# Stepwise changes to a minibinder against a DUF4440 domain-containing protein

The target was a DUF4440 domain-containing protein from Actinomycetes.

Target sequence: MYTVYMSVLNELLAVEKRLAHGSGDDYAEVLHDDALVIVPGAVLDRAQCIAAMNSSPGWDETAFSDTRLIETVHTATVAYTFTGRRDDATYSATLASTYLRRDGDWRLLVHQQTPR

Starting binder, 93 residues: GGLEDAKKLKEIAEKLFKILKEKGFKSEEYKKVVKELKDFVVKLKDSGKYSDEAKEKMGYMIWYLEAENIDEYLFVAAMLVLIEKVIEELEAQ

Structure prediction before any mutation:
């Protein structure tokens, strides 16, 4: 039996999974107009993020661990350890994503990656 | 000066992204251009000619160029932004 906390966590992790396996089009559907993507040394706006992701092949496998949810009335932040594998290469990072609730839908407002 | 440095940085960066698109991250051609770009950015950073803000961005560029297990698309996104901003700083000198 899921609580409201577990329902929102699972819903947002499903969005994160879609983005991890998706392309710039998937990001365009989910990103808020004012979205920021924060990486070491740089901050990208929505258009820059979409352009960078439009050629993404996606990951063969992904794993999310150490998941956490912080929820307010209008926002939710998921944070987790991400591991992605493509062929014999592996990437790991601590990810945090803050979503804004709009009429039953979640829009990605801030996404941050801290490579491990 | 700054304008000559900006022109050279732009040329190496264009070569990097062309080779990356055509040959991929694992190609020997890519590895050679990464070394060329890194060596030049280190030279710029150590030159004493540029602001602390420009040198900070050069430091992040070097970090990305030295990374072995970074997300390929994260690399492209960050490097496009960093290179553009460094070029702007160089051209302002």
């Amino acid at each position: 039996m899921y609580t409201v906390y577990m329902s929102v966590l699972n819903e947002l992790l499903a969005v994160e999974k879609r983005l991890a396996h998706g392309s710039g089009d998937d990001y365009a559907e989910v990103l808020h107009d004012d979205a920021l993507v924060i990486v070491p040394g740089a901050v990208l706006d929505r258009a820059q993020c979409i352009a960078a992701m439009n050629s993404s092949p996606g990951w063969d496998e992904t794993a999310f661990s150490d998941t956490r949810l912080i929820e307010t009335v209008h926002t939710a932040t998921v944070a987790y350890t991400f591991t992605g594998r493509r062929d014999d290469a592996t990437y790991s990072a601590t990810l945090a994503s803050t979503y804004l609730r709009r009429d039953g839908d979640w829009r990605l407002l801030v996404h941050q990656q801290t490579p491990r | 000066g700054g304008l000559e440095d900006a022109k050279k940085l732009k040329e190496i960066a264009e070569k990097l992204f062309k080779i990356l698109k055509e040959k991929g991250f694992k190609s020997e051609e890519y590895k050679k251009v990464v070394k060329e770009l890194k060596d030049f950015v280190v030279k710029l950073k150590d030159s004493g000619k540029y602001s602390d803000e420009a040198k900070e961005k050069m430091g992040y560029m070097i970090w990305y160029l030295e990374a072995e297990n970074i997300d390929e698309y994260l690399f492209v996104a960050a490097m496009l932004v960093l290179i553009e901003k460094v070029i702007e700083e160089l051209e302002a000198q």

All structures and outcomes below were computed, and none rests on a measurement of binding.

## Step 1: I70L

Ile70, in the binder loop leading into helix 4, only grazed target Tyr91 and Pro115. When it came to I70L, predicted binding got far better than in the starting design.

Leu70 settled against target Tyr91. Leucine branches one carbon farther from the backbone than isoleucine, which may have presented its hydrophobic end better to the ring. This variant became the reference, the best design so far and the basis for further changes.

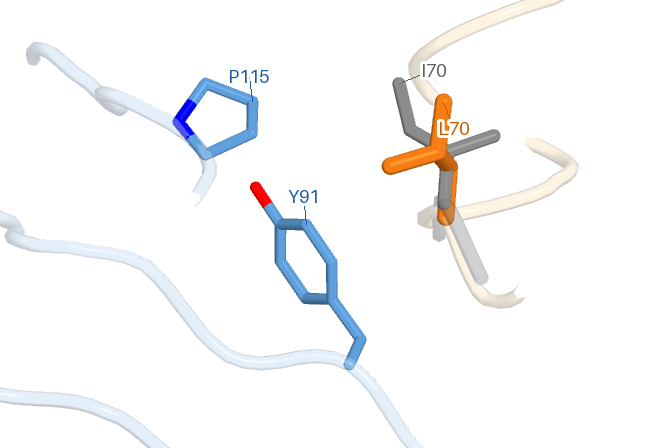
I70L beside target Tyr91 and Pro115, with the old side chain in gray, the new one in orange and target residues in blue. These views use one predicted model apiece and draw its polar contacts as dashes; the text counts only contacts that most of the models share.

## Step 2: F25Y

Binder Phe25 lay in a loop and had no consistent contact with the target. In summary, F25Y was a predicted setback.

Tyr25 just brushed target Arg86 and Asp87. Its hydroxyl may have given up some solvation without finding a firm hydrogen bond in return. Phe25 stayed.

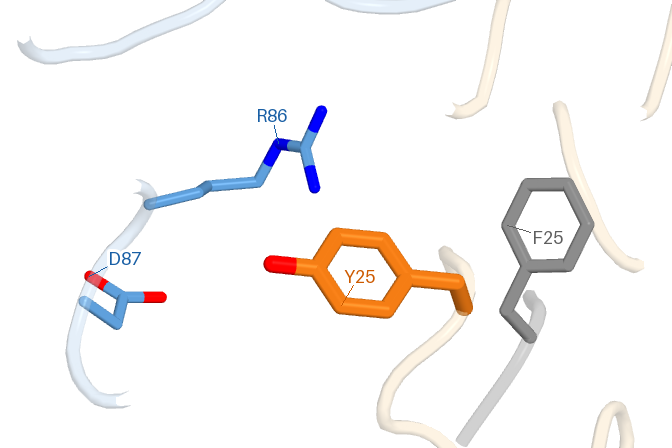
F25Y with target Arg86 and Asp87.

## Step 3: Y73E

Tyr73, on binder helix 4, rested against target Ser55, Ser56, Pro57 and Arg86. Introducing Y73E lowered predicted affinity sharply.

Glu73 contacted target Met53 and Ser56, hydrogen-bonded to Ser56 and formed a salt bridge with Arg86. These polar interactions apparently could not replace a broad ring lying across the target's serine and proline stretch. The change was dropped.

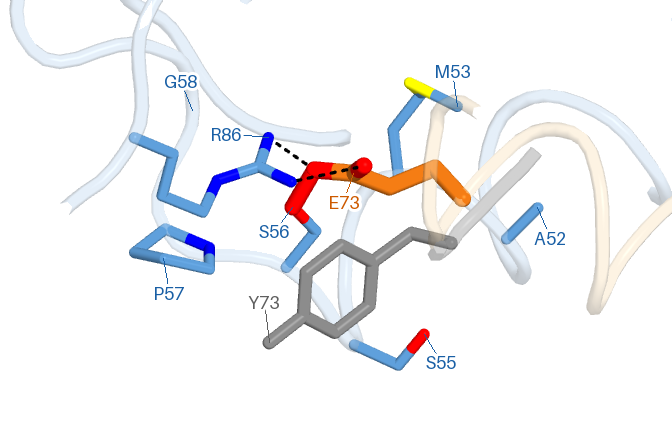
Y73E among target Met53, Ser55, Ser56, Pro57 and Arg86.

## Step 4: Y60I

Tyr60, on binder helix 3, covered the target loop at Pro40 and Gly41. The takeaway for Y60I was that predicted binding deteriorated badly.

The variant could not be placed reliably on the target, so its contacts were unknown. Proline and glycine offer a shallow surface that probably suits a flat ring better than a short, branched chain. The reference kept Tyr60.

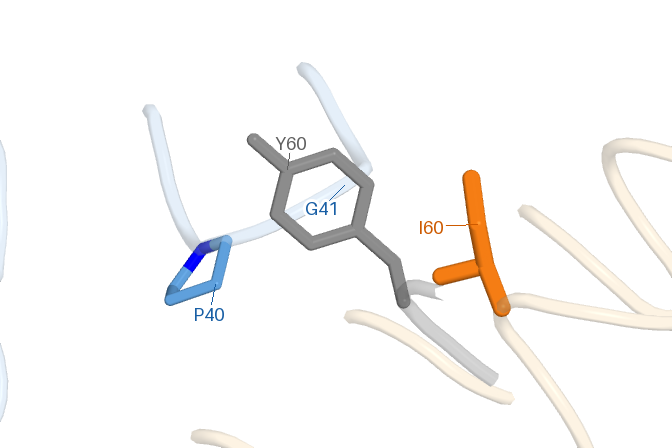
Y60I with target Pro40 and Gly41.

## Step 5: Y64R

Tyr64, one turn along binder helix 3, leaned on target Pro40 and hydrogen-bonded to its backbone. Taken alone, the Y64R variant was expected to bind far less tightly than the reference.

Arg64 still touched Pro40, without the hydrogen bond. Binder Tyr60 and Tyr73 gained hydrogen bonds to the target backbone, but binder Trp63 came away from target Pro40 and Pro115, and binder Leu70 from target Tyr91. Accommodating a long, charged chain may have disturbed this nonpolar packing. The change was not kept.

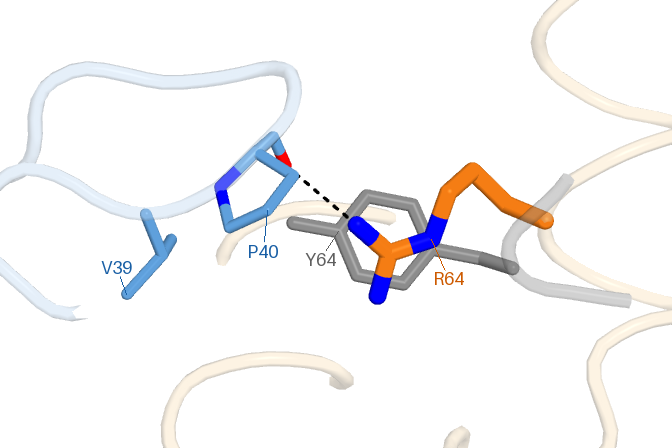
Y64R with target Val39 and Pro40.

## Step 6: L74V

Leu74, on binder helix 4, reached the target strand residues Val39 and Gln113. With L74V, modelled binding got far worse.

Val74 retained only Val39, and the binder shifted. Its Tyr73 picked up target Ala52 and Met53, while its Trp63 and Leu70 lost their packing. Valine was probably too short to fill the space in the original arrangement, and Leu74 remained.

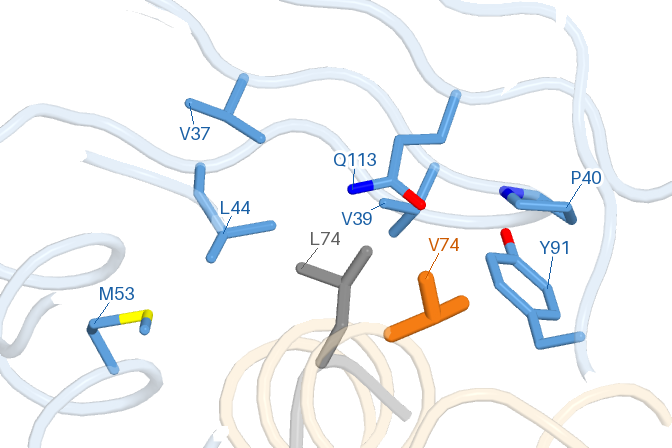
L74V among target residues including Val39, Met53, Tyr91 and Gln113.

## Step 7: Y60E

This change put an acid in place of binder Tyr60, the ring over target Pro40 and Gly41. In sum, Y60E was a large predicted setback.

As with isoleucine, no dependable bound arrangement emerged. Since a hydrophobic and a charged replacement fared alike, loss of the ring was the likely common cause. The reference was unchanged.

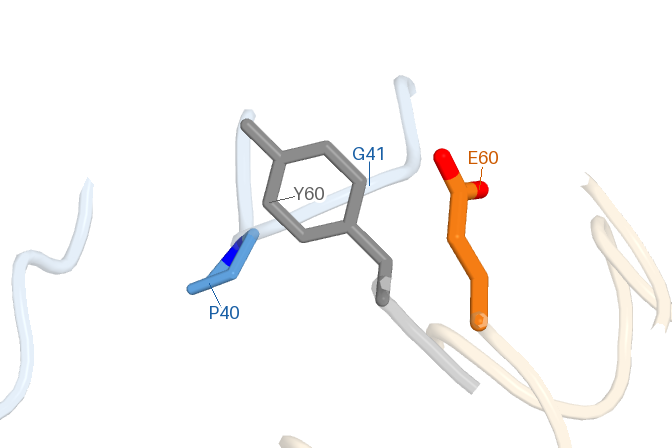
Y60E with target Pro40 and Gly41.

## Step 8: D71P

Binder Asp71, in the loop just before helix 4, sat against target Trp59 and Tyr91. Introducing D71P lowered the computed affinity.

Pro71 kept those partners, and binder Leu74 gained contact with target Tyr91. However, binder Tyr73 left target Ser55, Pro57 and Arg86 for Met53. Proline's constrained backbone may have altered the start of the helix and displaced that ring. Asp71 was retained.

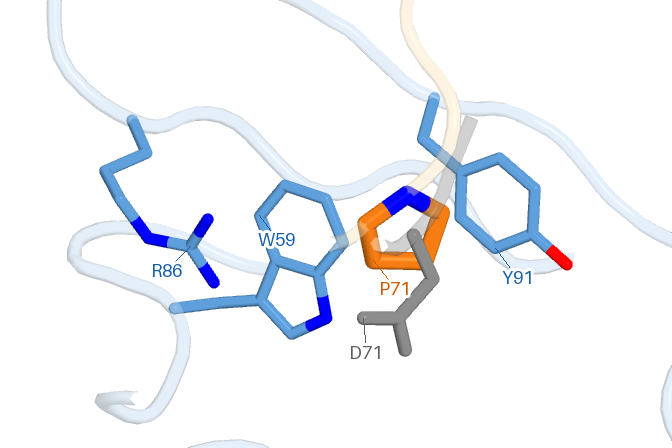
D71P with target Trp59, Arg86 and Tyr91.

## Step 9: A77H

Ala77, on binder helix 4, made only glancing contact with target Leu44 and Ala52. The takeaway for A77H was that predicted binding held about steady.

His77 rested on Ala52 in the target helix. There seemed to be room for a larger residue, though the cost of partly burying a polar ring may have offset the added contact. The reference kept alanine.

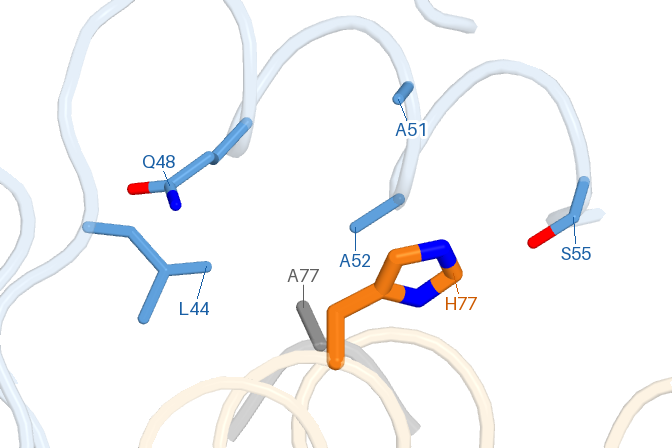
A77H near target Leu44, Gln48, Ala52 and Ser55.

## Step 10: Y64Q

Glutamine replaced binder Tyr64, which lay against target Pro40 and hydrogen-bonded to its backbone. On its own, Y64Q was predicted to make binding tighter than in the reference.

Gln64 had no lasting target contact, and binder Leu70 lost its packing against target Tyr91. The gains appeared elsewhere: binder Asn69 hydrogen-bonded to the backbone of target Ser92 and Arg116, and binder Leu82 met target Gly41. A neutral side chain smaller than tyrosine or arginine may have let the neighbouring loop seat better. The new reference carried I70L/Y64Q.

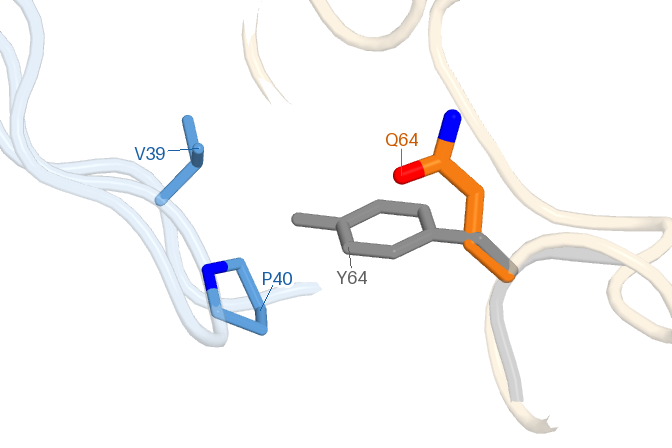
Y64Q with target Val39 and Pro40.

## Step 11: F17W

Phe17, on binder helix 1, had no regular partner on the target. When it came to F17W, predicted binding got much worse.

Trp17 reached target Ser55, and binder Lys26 and Phe75 gained packing against target Asp88 and Tyr91, respectively. Meanwhile binder Tyr60 lost target Pro40 and Gly41, and binder Trp63 lost target Pro115. The bulkier ring may have tipped helix 3 away from the target. The change was discarded.

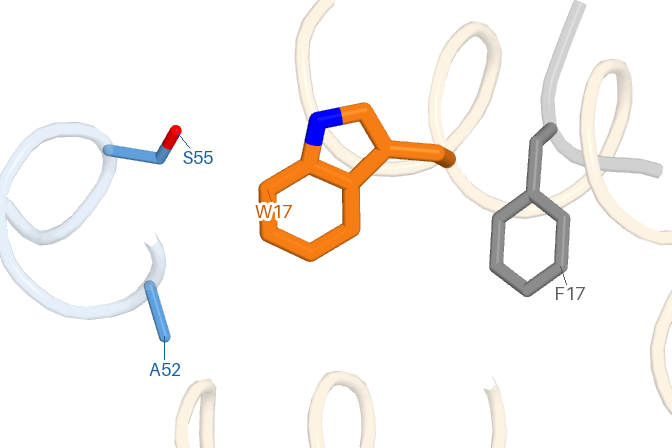
F17W with target Ala52 and Ser55.

## Step 12: M79I

Met79, on binder helix 4, likewise made no sustained target contact. In summary, M79I was a major predicted setback.

Ile79 also stayed clear of the target. Binder Gln64 gained a hydrogen bond to the backbone of target Pro40, but binder Asn69 lost its bonds to target Ser92 and Arg116. The effect was presumably indirect, perhaps through a beta-branched residue altering the binder's internal packing. Met79 stayed.

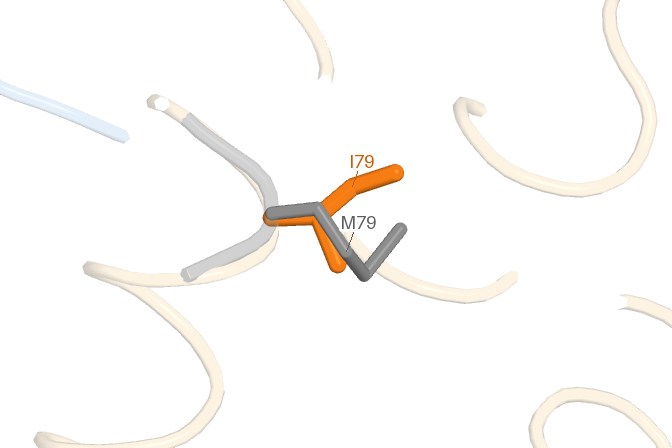
M79I, with no target residue near enough to be shown.

## Step 13: N69D

Binder loop residue Asn69 hydrogen-bonded to the backbone of target Ser92 and Arg116. Introducing N69D greatly lowered predicted affinity.

The modelled complex was too uncertain to interpret. Aspartate has nearly the shape of asparagine but lacks its hydrogen-bond donor, and its negative charge would probably sit poorly near backbone carbonyls. The change was not carried forward.

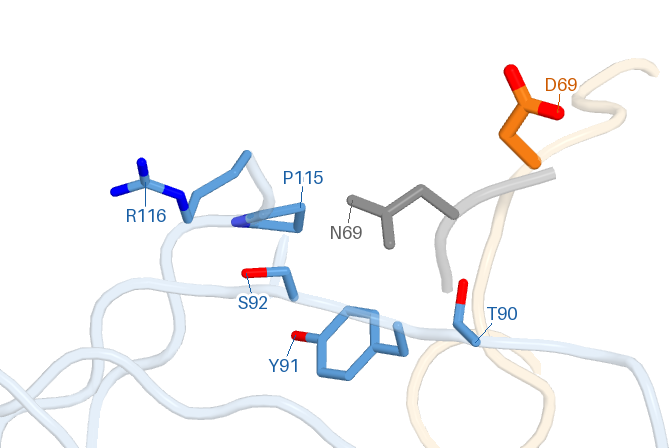
N69D near target Tyr91, Ser92, Pro115 and Arg116.

## Step 14: W63M

Trp63, on binder helix 3, spanned target Pro40 and Pro115. The takeaway for W63M was a steep deterioration in predicted binding.

No trustworthy placement was found. Prolines stack well on aromatic faces, and a thin, flexible methionine probably could not stand in for the indole despite being hydrophobic. Trp63 remained.

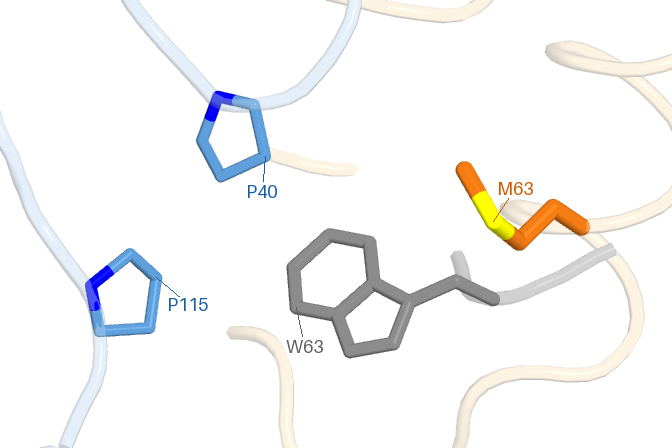
W63M with target Pro40 and Pro115.

## Step 15: N69F

Phenylalanine replaced binder Asn69, the link to the target backbone at Ser92 and Arg116. Taken alone, the N69F variant was expected to bind much more weakly than the reference.

Its position on the target was unresolved. Phenylalanine adds bulk and, like aspartate, has no side-chain donor, which suggested that the amide's hydrogen bonding mattered here. The reference kept Asn69.

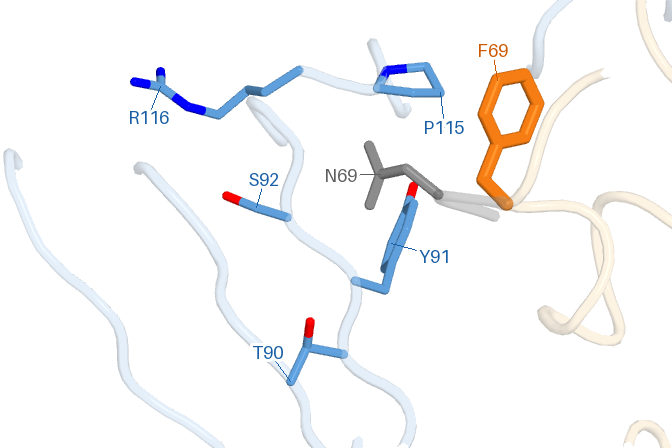
N69F near target Tyr91, Ser92, Pro115 and Arg116.

## Step 16: W63V

Valine replaced binder Trp63, whose indole lay against target Pro40 and Pro115. With W63V, computed binding got far worse.

This variant also lacked a reliable bound structure. Valine is even shorter than methionine, and together these results pointed to a need for a broad ring between the prolines. The change was dropped.

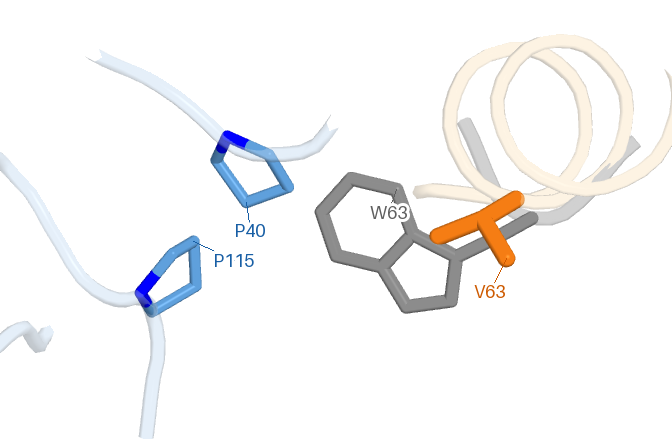
W63V superimposed on the earlier design's pose, with target Pro40 and Pro115.

## Step 17: F75I

Phe75, on binder helix 4, nestled against target Val39, Pro40 and Pro115. In sum, F75I was a large predicted setback.

Ile75 held only Val39. Binder Tyr60 lost target Pro40, binder Trp63 lost target Pro115, and binder Asn69 lost its bond to target Ser92. New contacts from binder Lys26, Gln64 and Asp71 did not compensate. The phenyl ring probably supported the whole cluster around the target prolines, and it was retained.

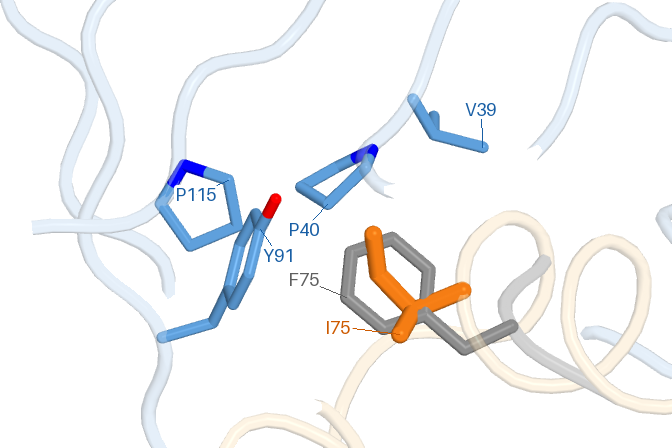
F75I with target Val39, Pro40, Tyr91 and Pro115.

## Final design: I70L/Y64Q

The best design overall was I70L/Y64Q. It was predicted to bind far better than the starting design, and its interface was modelled with confidence.

Final sequence: GGLEDAKKLKEIAEKLFKILKEKGFKSEEYKKVVKELKDFVVKLKDSGKYSDEAKEKMGYMIWQLEAENLDEYLFVAAMLVLIEKVIEELEAQ

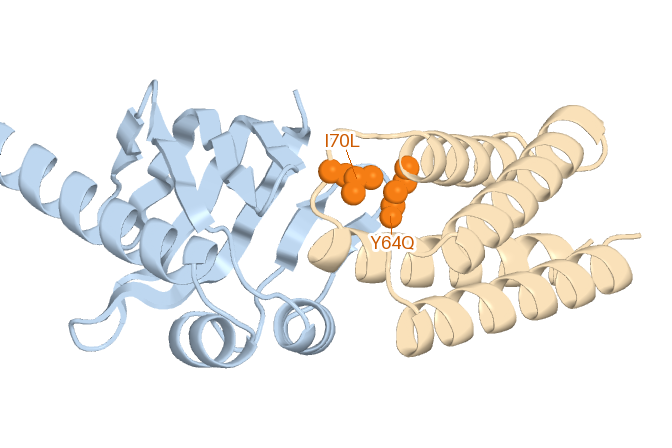
The final complex, with the target in pale blue, the binder in pale orange and the side chains changed by I70L/Y64Q as orange spheres.

## What the predictions favored

The predictions favored aromatic faces around target Pro40, Gly41 and Pro115, supplied by binder Tyr60, Trp63 and Phe75. They also favored the ring of binder Tyr73 across target Ser55 to Pro57, and the reach of binder Leu74 toward target Val39, Met53 and Gln113. Every replacement tried at these positions carried a large predicted cost.

In and beside the binder loop, the preferences were asparagine at 69 for bonding to the target backbone, leucine over isoleucine at 70, aspartate over proline at 71, and glutamine over tyrosine or arginine at 64. In the final model, binder Asp71 and Glu72 formed salt bridges with target Arg86, while binder Ala77, Val81 and Leu82 lined target Leu44, Ala42 and Gly41. Position 77 tolerated histidine without benefit.

The predictions argued against removing the interface rings, shortening binder Leu74 or giving up the amide of binder Asn69. They also disfavored F17W, F25Y and M79I, although the original residues had no stable hold on the target. New contacts elsewhere did not make up for lost aromatic packing on the target's prolines.